# Side-chain edits at a nanobody interface with an NlpC/P60 domain-containing protein

The target, an NlpC/P60 domain-containing protein: MNINDYTGLPYDFRRRNCWHHVRNVRADAGLPTPMFDVTSPTAIDSAFDDGHANPKGLTRAFHPQNFDAVLLGVKHRGRIVWHAGVYYEGMVSHCELASRQVRLDSLEDLKDTYSEIEFWR

The starting nanobody, numbered sequentially: QVQLQESGGGLVQAGGSLRLSCAASGSSSSLDVMGWYRQAPGKQRELVAHSIIGLPPIYADSVKGRFTISRDNAKNTVYLQMNSLKPEDTAVYYCNAILVLPGNPYDEYWGQGTQVTVSS

The predicted pose of the binder on its target:
């Protein structure tokens, strides 16, 4: 598995949004990941809040391991807006609407942007 | 403050065509996503089409091949060409726009809706 093989793949909110990317990378690593439907960028945020309240899909972890799902939260208009990626050796592979593509960014750099970080496996 | 104004709705016979327009005002930058949702009475609002700058358009399966979304970025305006209309296309059509901000939060905007009625 080469995590760099995903970098640059185009964003598609129905087929390669941030959560689809997490599922694709984790599936390639043999790891099960919950599925949810997405009808808009805001539906990703709400759907994960539902999964967060229902622990059957994943278990919260407090130290990262390779291929953990990483939730990245930013405060906006009085709430936390969540984005998602996959942890690998200090980096996070994530498909984001802002750049229209999968990026590979260091977790430490992402802490400058995101105030909330959670690991799930 | 982004405001969205729809136009072009109305009554049309089955097999006919309509073109919806949605103009955005109050933003000096292009909106990252512009698109259309629809809601029939008693049903949930559903995606019809999205135009995302830099990516191919996205359509609901029920409208593929009949509807075409297009965008004029200089006018901050999105269009929906609706051909081969069916009675099941009857709904209020809402314009939707998303502006992505630094750090990936977003602002989402909705229009007031325009009625489309397809008679048999």
């Amino acid at each position: 598995m080469n995590i760099n093989d995903y970098t640059g793949l185009p964003y598609d909110f129905r087929r390669r949004n941030c959560w689809h990317h997490v599922r694709n990378v984790r599936a390639d690593a043999g790891l099960p990941t919950p599925m949810f439907d997405v009808t808009s960028p805001t539906a990703i945020d709400s759907a994960f809040d539902d999964g967060h309240a229902n622990p059957k899909g994943l278990t919260r972890a407090f130290h990262p391991q390779n291929f953990d799902a990483v939730l990245l939260g930013v405060k906006h208009r009085g709430r936390i807006v969540w984005h998602a990626g996959v942890y690998y050796e200090g980096m996070v592979s994530h498909c984001e609407l802002a750049s229209r593509q999968v990026r590979l960014d260091s977790l430490e750099d992402l802490k400058d942007t995101y105030s909330e970080i959670e690991f799930w496996r | 403050q982004v405001q969205l104004q729809e136009s072009g709705g109305g009554l049309v016979q089955a097999g006919g065509s309509l073109r919806l327009s949605c103009a955005a005002s109050g933003s000096s930058s292009s909106l990252d996503v512009m698109g259309w949702y629809r809601q029939a009475p008693g049903k949930q609002r559903e995606l019809v089409a999205h135009s995302i700058i830099g990516l191919p358009p996205i359509y609901a399966d029920s409208v593929k091949g009949r509807f075409t979304i297009s965008r004029d970025n200089a006018k901050n305006t999105v269009y929906l060409q609706m051909n081969s209309l069916k009675p099941e296309d009857t709904a209020v059509y809402y314009c939707n726009a998303i502006l992505v901000l630094p750090g990936n939060p977003y602002d989402e905007y909705w229009g007031q809706g325009t009625q489309v009625t397809v008679s048999s």

Every structure described here, and every gain, loss or tie in binding, comes from computation rather than measurement.

## Round 1: Y106->W

Y106, in the binder's CDR3, rests against target T42 and V81 and hydrogen-bonds through its backbone to H76. The Y106->W variant is predicted to bind about as avidly as the parent sequence, which is retained. The larger ring lies on target P41 and I44 instead, apparently trading one set of contacts for a comparable one.

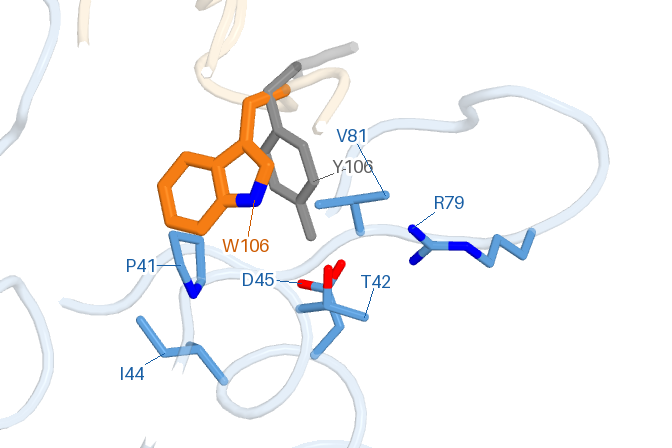
Y106->W near target P41, T42, I44 and V81, with the old side chain gray, the new one orange and target residues blue. The close-ups each come from a single predicted structure, whose polar contacts are dashed; only those that persist from model to model count as bonds in the text.

## Round 2: D32->Q/D107->E

Binder D32, in CDR1, forms a salt bridge with target R100, while D107, in CDR3, pairs with target R77 and hydrogen-bonds to H76. The double variant is predicted to associate less readily than the parent sequence and is dropped. It has no reliable placement on the target. Removing one charge or extending the reach of the other could disturb these pairings, but the effects cannot be separated.

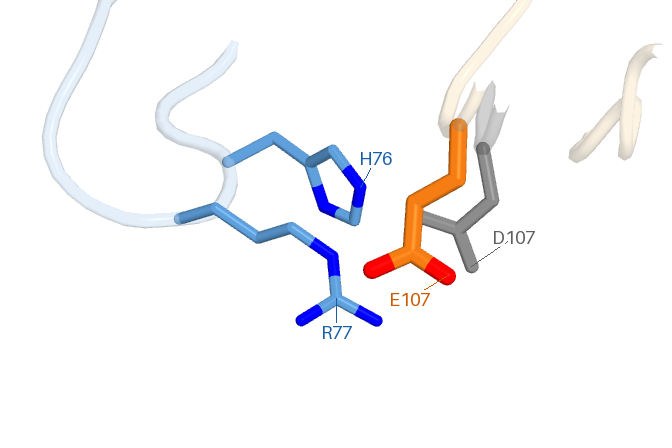
D107->E beside target H76 and R77, with the variant superposed on the parent pose.

## Round 3: D32->P

This edit alters only binder D32, the partner of target R100. Predicted binding after D32->P is far worse than that of the parent sequence, which stays. The binding mode becomes uncertain. Like glutamine, proline cannot form the salt bridge, and its ring may also distort CDR1.

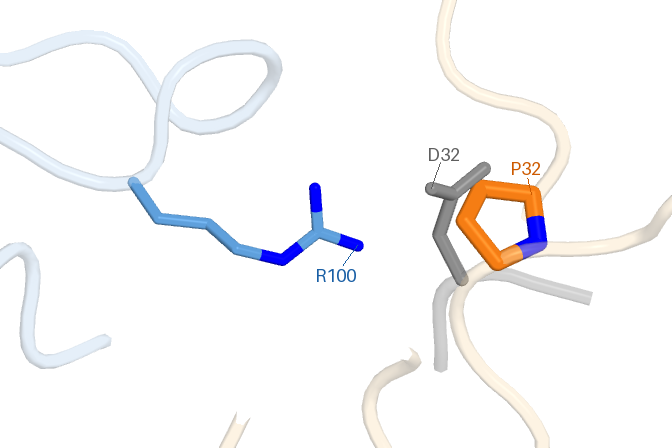
D32->P beside target R100.

## Round 4: L55->V

L55, in the binder's CDR2, lies against target Y11 and R100. The modeled complex suggests that L55->V loosens binding relative to the parent sequence, and the edit is discarded. No dependable pose emerges, although valine is plausibly too short to reach both residues.

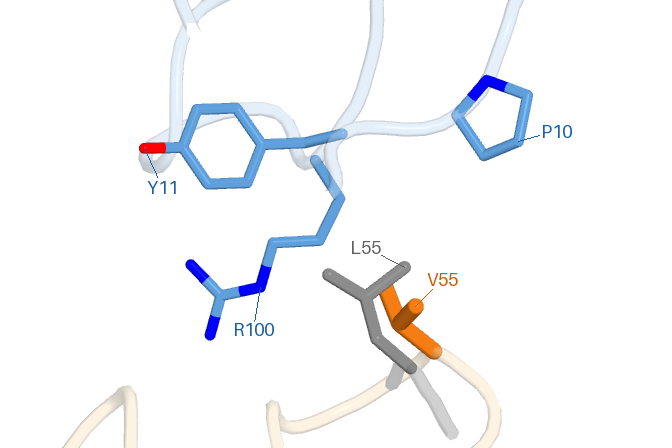
L55->V near target P10, Y11 and R100.

## Round 5: L101->Y

Binder L101, in CDR3, only grazes target H76. The L101->Y variant is predicted to bind more avidly than the parent sequence, and replaces it. Tyrosine settles against H76, while binder N104 gains contact with target H83 and hydrogen bonds to the backbone of L97 and A98. The broad aromatic face probably suits the histidine and helps seat the loop.

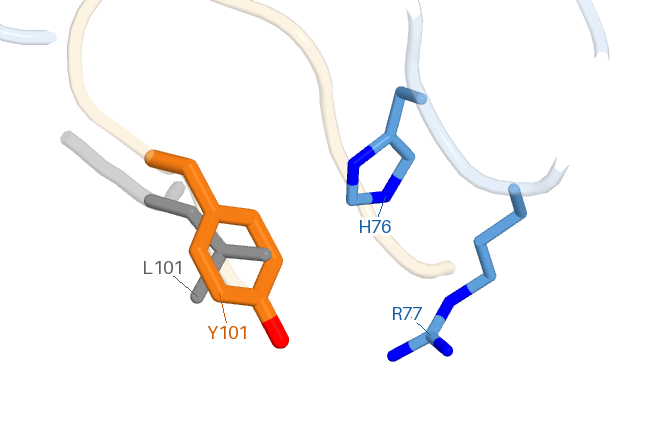
L101->Y beside target H76 and R77.

## Round 6: H50->A/Y101->S

Binder H50, in CDR2, contacts target F13, and the newly installed Y101 covers target H76. This variant is expected to associate far less readily than the parent sequence and is set aside. Its position on the target is unresolved. Both edits replace a ring with a small side chain, so lost packing is a likely cause, though neither can be singled out.

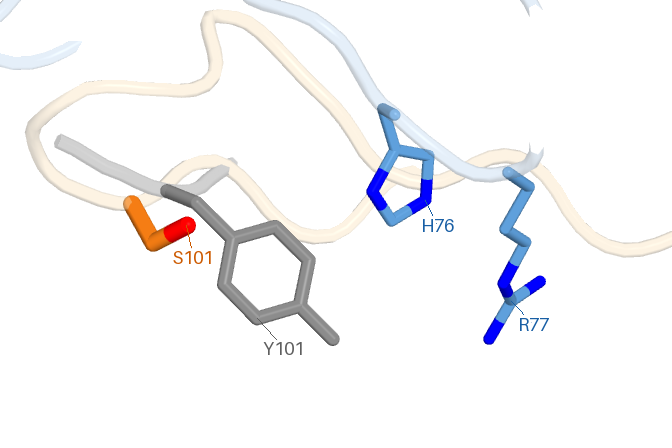
Y101->S near target H76 and R77.

## Round 7: N104->G

N104, in the binder's CDR3, touches target H83 and E96 and hydrogen-bonds to E96, Y114 and the backbone of L97 and A98. Computed binding after N104->G is worse than that of the parent sequence, so asparagine remains. Glycine merely brushes target Y114, and binder P105 loses target V81, although D107 moves against H76. A side chain at 104 seems necessary to anchor the loop.

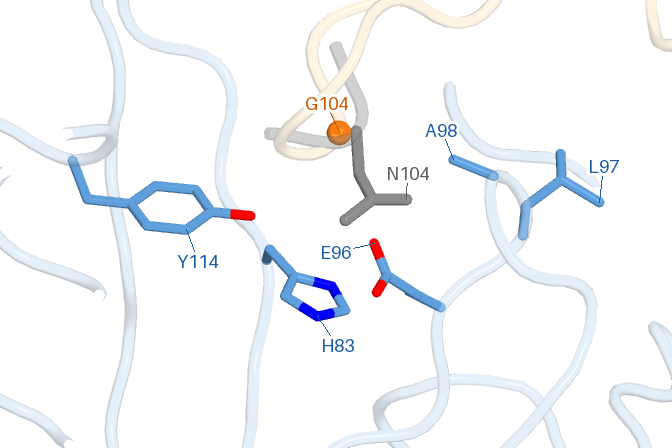
N104->G among target H83, E96, L97, A98 and Y114.

## Round 8: Y106->V/D107->Y

Binder Y106 now rests on target P41 and T42, with its backbone bonded to H76, and D107 engages target H76 and R77. Modeling suggests that Y106->V/D107->Y greatly loosens binding relative to the parent sequence, and the pair is rejected. The complex cannot be modeled with confidence. Loss of the ring at 106, the charge at 107, or both may be responsible.

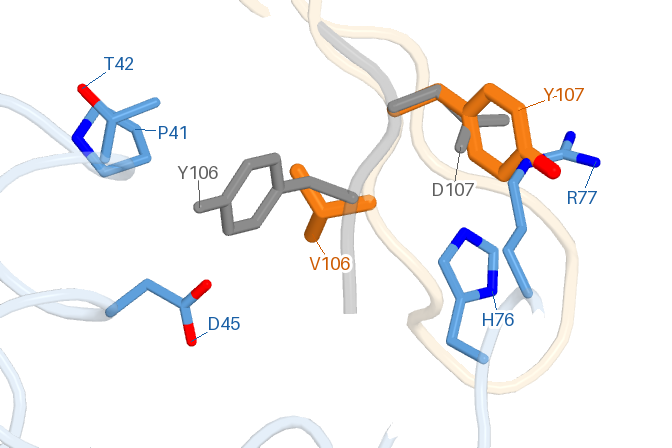
Y106->V/D107->Y superposed on the parent pose, near target P41, T42, D45, H76 and R77.

## Round 9: P105->A

Binder P105, in CDR3, sits against the target strand residues V74, H76 and V81. The P105->A variant is expected to bind more avidly than the parent sequence and is carried forward. Alanine keeps only H76, while binder V33 gains contact with target L97. The local contacts do not explain the gain, but a small residue free of proline's backbone constraint may let the nanobody settle better.

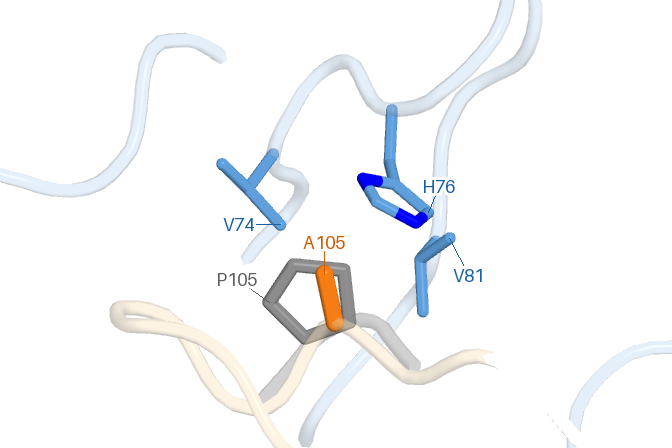
P105->A beside target V74, H76 and V81.

## Round 10: L55->S

Binder L55 still lies on target Y11 and R100. The L55->S variant is predicted to associate less readily than the parent sequence, and leucine is kept. Serine makes no persistent contact with the target. Together with the valine result, this suggests that the site needs leucine's nonpolar reach.

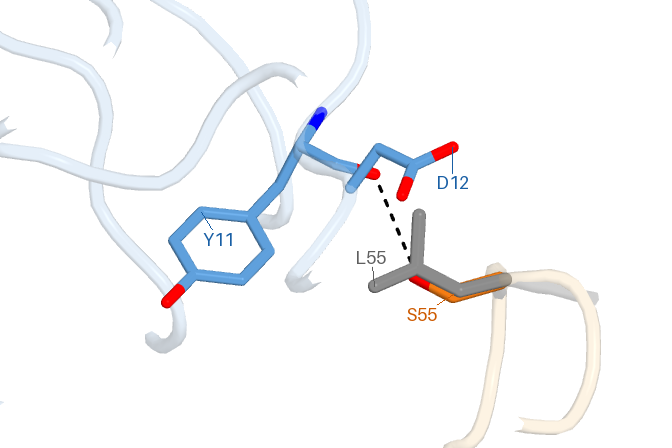
L55->S near target Y11 and D12, with the parent nanobody superposed on the new pose.

## Round 11: N104->D

Binder N104 contacts target H83 and hydrogen-bonds to E96, Y114 and the backbone of L97 and A98. Predicted binding after N104->D is better than that of the parent sequence, and the edit is adopted. Aspartate keeps the backbone bonds and adds packing on target L97, but gives up the bonds to E96 and Y114 and places its charge near the acidic E96.

Elsewhere, binder L47 and I98 gain contact with target F13 and T42, respectively, and Y106 leaves target P41 and hydrogen-bonds to R79. A carboxylate is a strong acceptor for backbone amides, which, with these adjustments, may outweigh the repulsion.

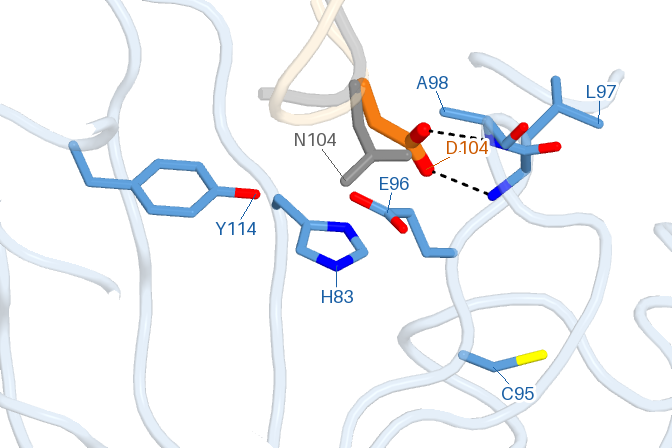
N104->D among target H83, E96, L97, A98 and Y114.

## Round 12: A105->E

Binder A105 touches target H76. The modeling indicates that A105->E loosens binding greatly compared with the parent sequence, which stands. No trustworthy pose results. A long, charged side chain probably fits poorly beside target V74 and V81, where the compact, nonpolar proline and alanine are accommodated.

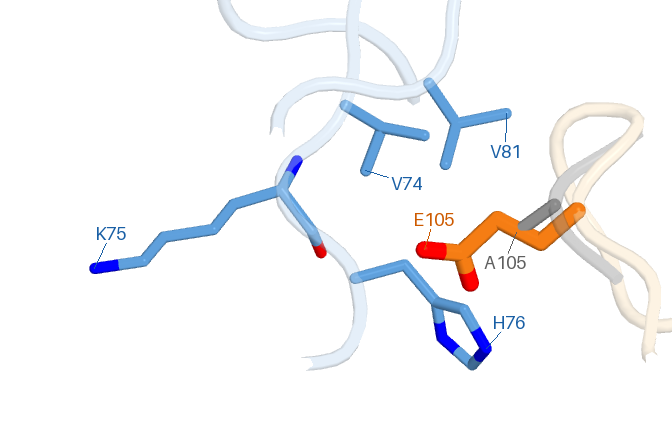
A105->E near target V74, K75, H76 and V81.

## Round 13: Y101->R

Binder Y101 lies against target H76. The Y101->R variant is predicted to bind less avidly than the parent sequence and is not kept. Arginine still reaches H76 but brings positive charge near target R77, a plausible source of repulsion. Binder A105 gains target V81, whereas L47, I98 and D107 lose their packing on target F13, T42 and R77, respectively.

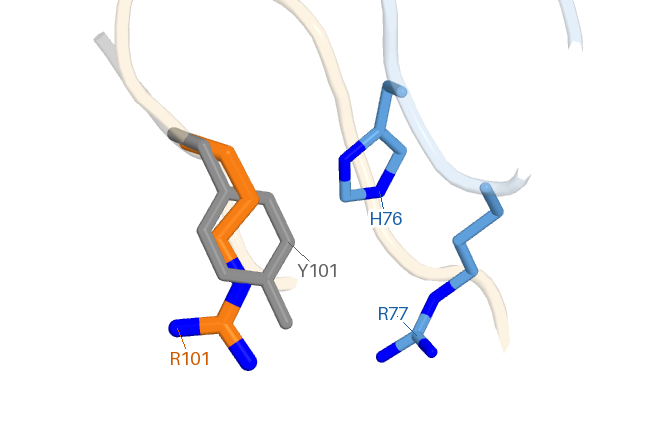
Y101->R beside target H76 and R77.

## Round 14: Y59->Q

Binder Y59, in CDR2, makes a backbone hydrogen bond with target R14. The Y59->Q variant is expected to associate about as readily as the parent sequence, which continues unchanged. Glutamine preserves the bond, consistent with a contact that depends little on the side chain.

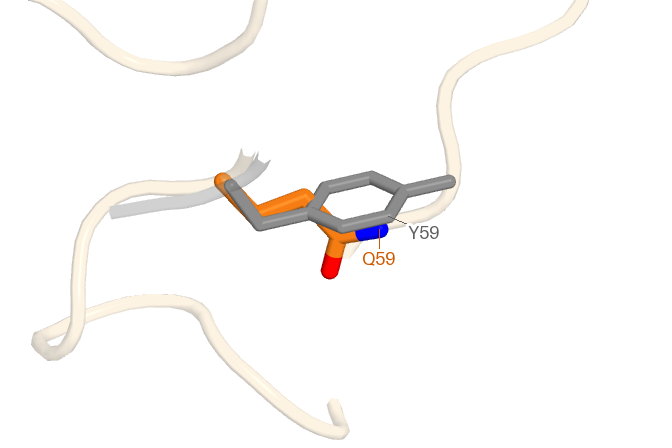
Y59->Q, with no target residue close enough to be drawn.

## Round 15: I58->D/G103->L

Binder I58, in CDR2, contacts target F13, and G103, in CDR3, makes a backbone hydrogen bond with target Y114. Computed binding after I58->D/G103->L is better than that of the parent sequence, and both edits are kept.

D58 exchanges the F13 contact for a salt bridge with target R14. L103 nestles among target L72, V74, H83 and T113, its backbone now bonded to E96, and binder A105 regains target V74. Charge pairing and nonpolar burial are both plausible contributors, but neither edit is tested alone.

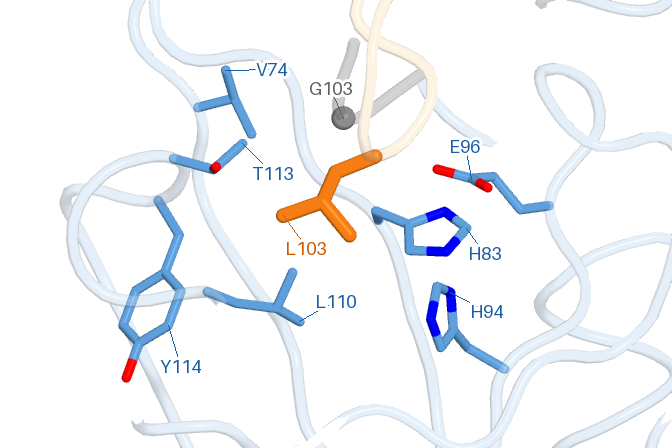
G103->L among target V74, H83, E96, T113 and Y114.

## What the predictions favor

The best design carries I58->D/L101->Y/G103->L/N104->D/P105->A. It has a confidently modeled interface and is predicted to bind far better than the starting nanobody.

Its sequence: QVQLQESGGGLVQAGGSLRLSCAASGSSSSLDVMGWYRQAPGKQRELVAHSIIGLPPDYADSVKGRFTISRDNAKNTVYLQMNSLKPEDTAVYYCNAILVYPLDAYDEYWGQGTQVTVSS

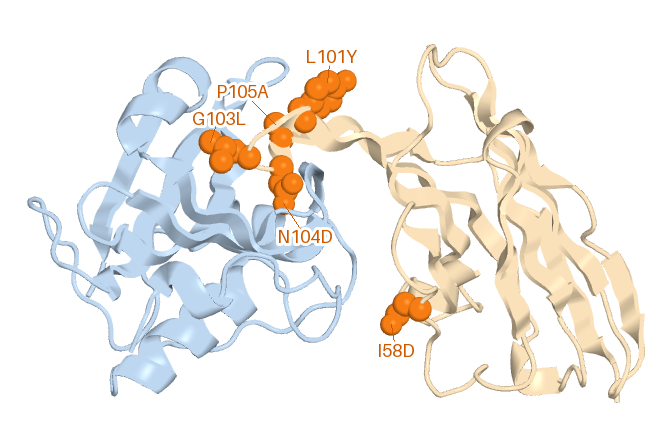
The final complex, with the target pale blue, the binder pale orange and the side chains that differ from the start as orange spheres.

CDR3 carries much of the interface. The predictions favor tyrosine at binder position 101 against target H76, aspartate at 104 for the backbone of target L97 and A98, a small nonpolar residue at 105, and a large aromatic at 106. Leucine at 103, by target L72 and V74, is favored jointly with aspartate at 58.

The target's R14, R77 and R100 are met by binder aspartates 58, 107 and 32, although the charges at 58 and 107 are never varied in isolation. In CDR2, binder L55 supplies nonpolar reach to target Y11 and R100, H50 rests on target F13, and position 59 tolerates glutamine.

The predictions disfavor proline at binder position 32, shorter side chains at 55, positive charge at 101, glycine at 104 and glutamate at 105. They also argue against shrinking 50 and 101 together, or giving up both the ring at 106 and the acid at 107.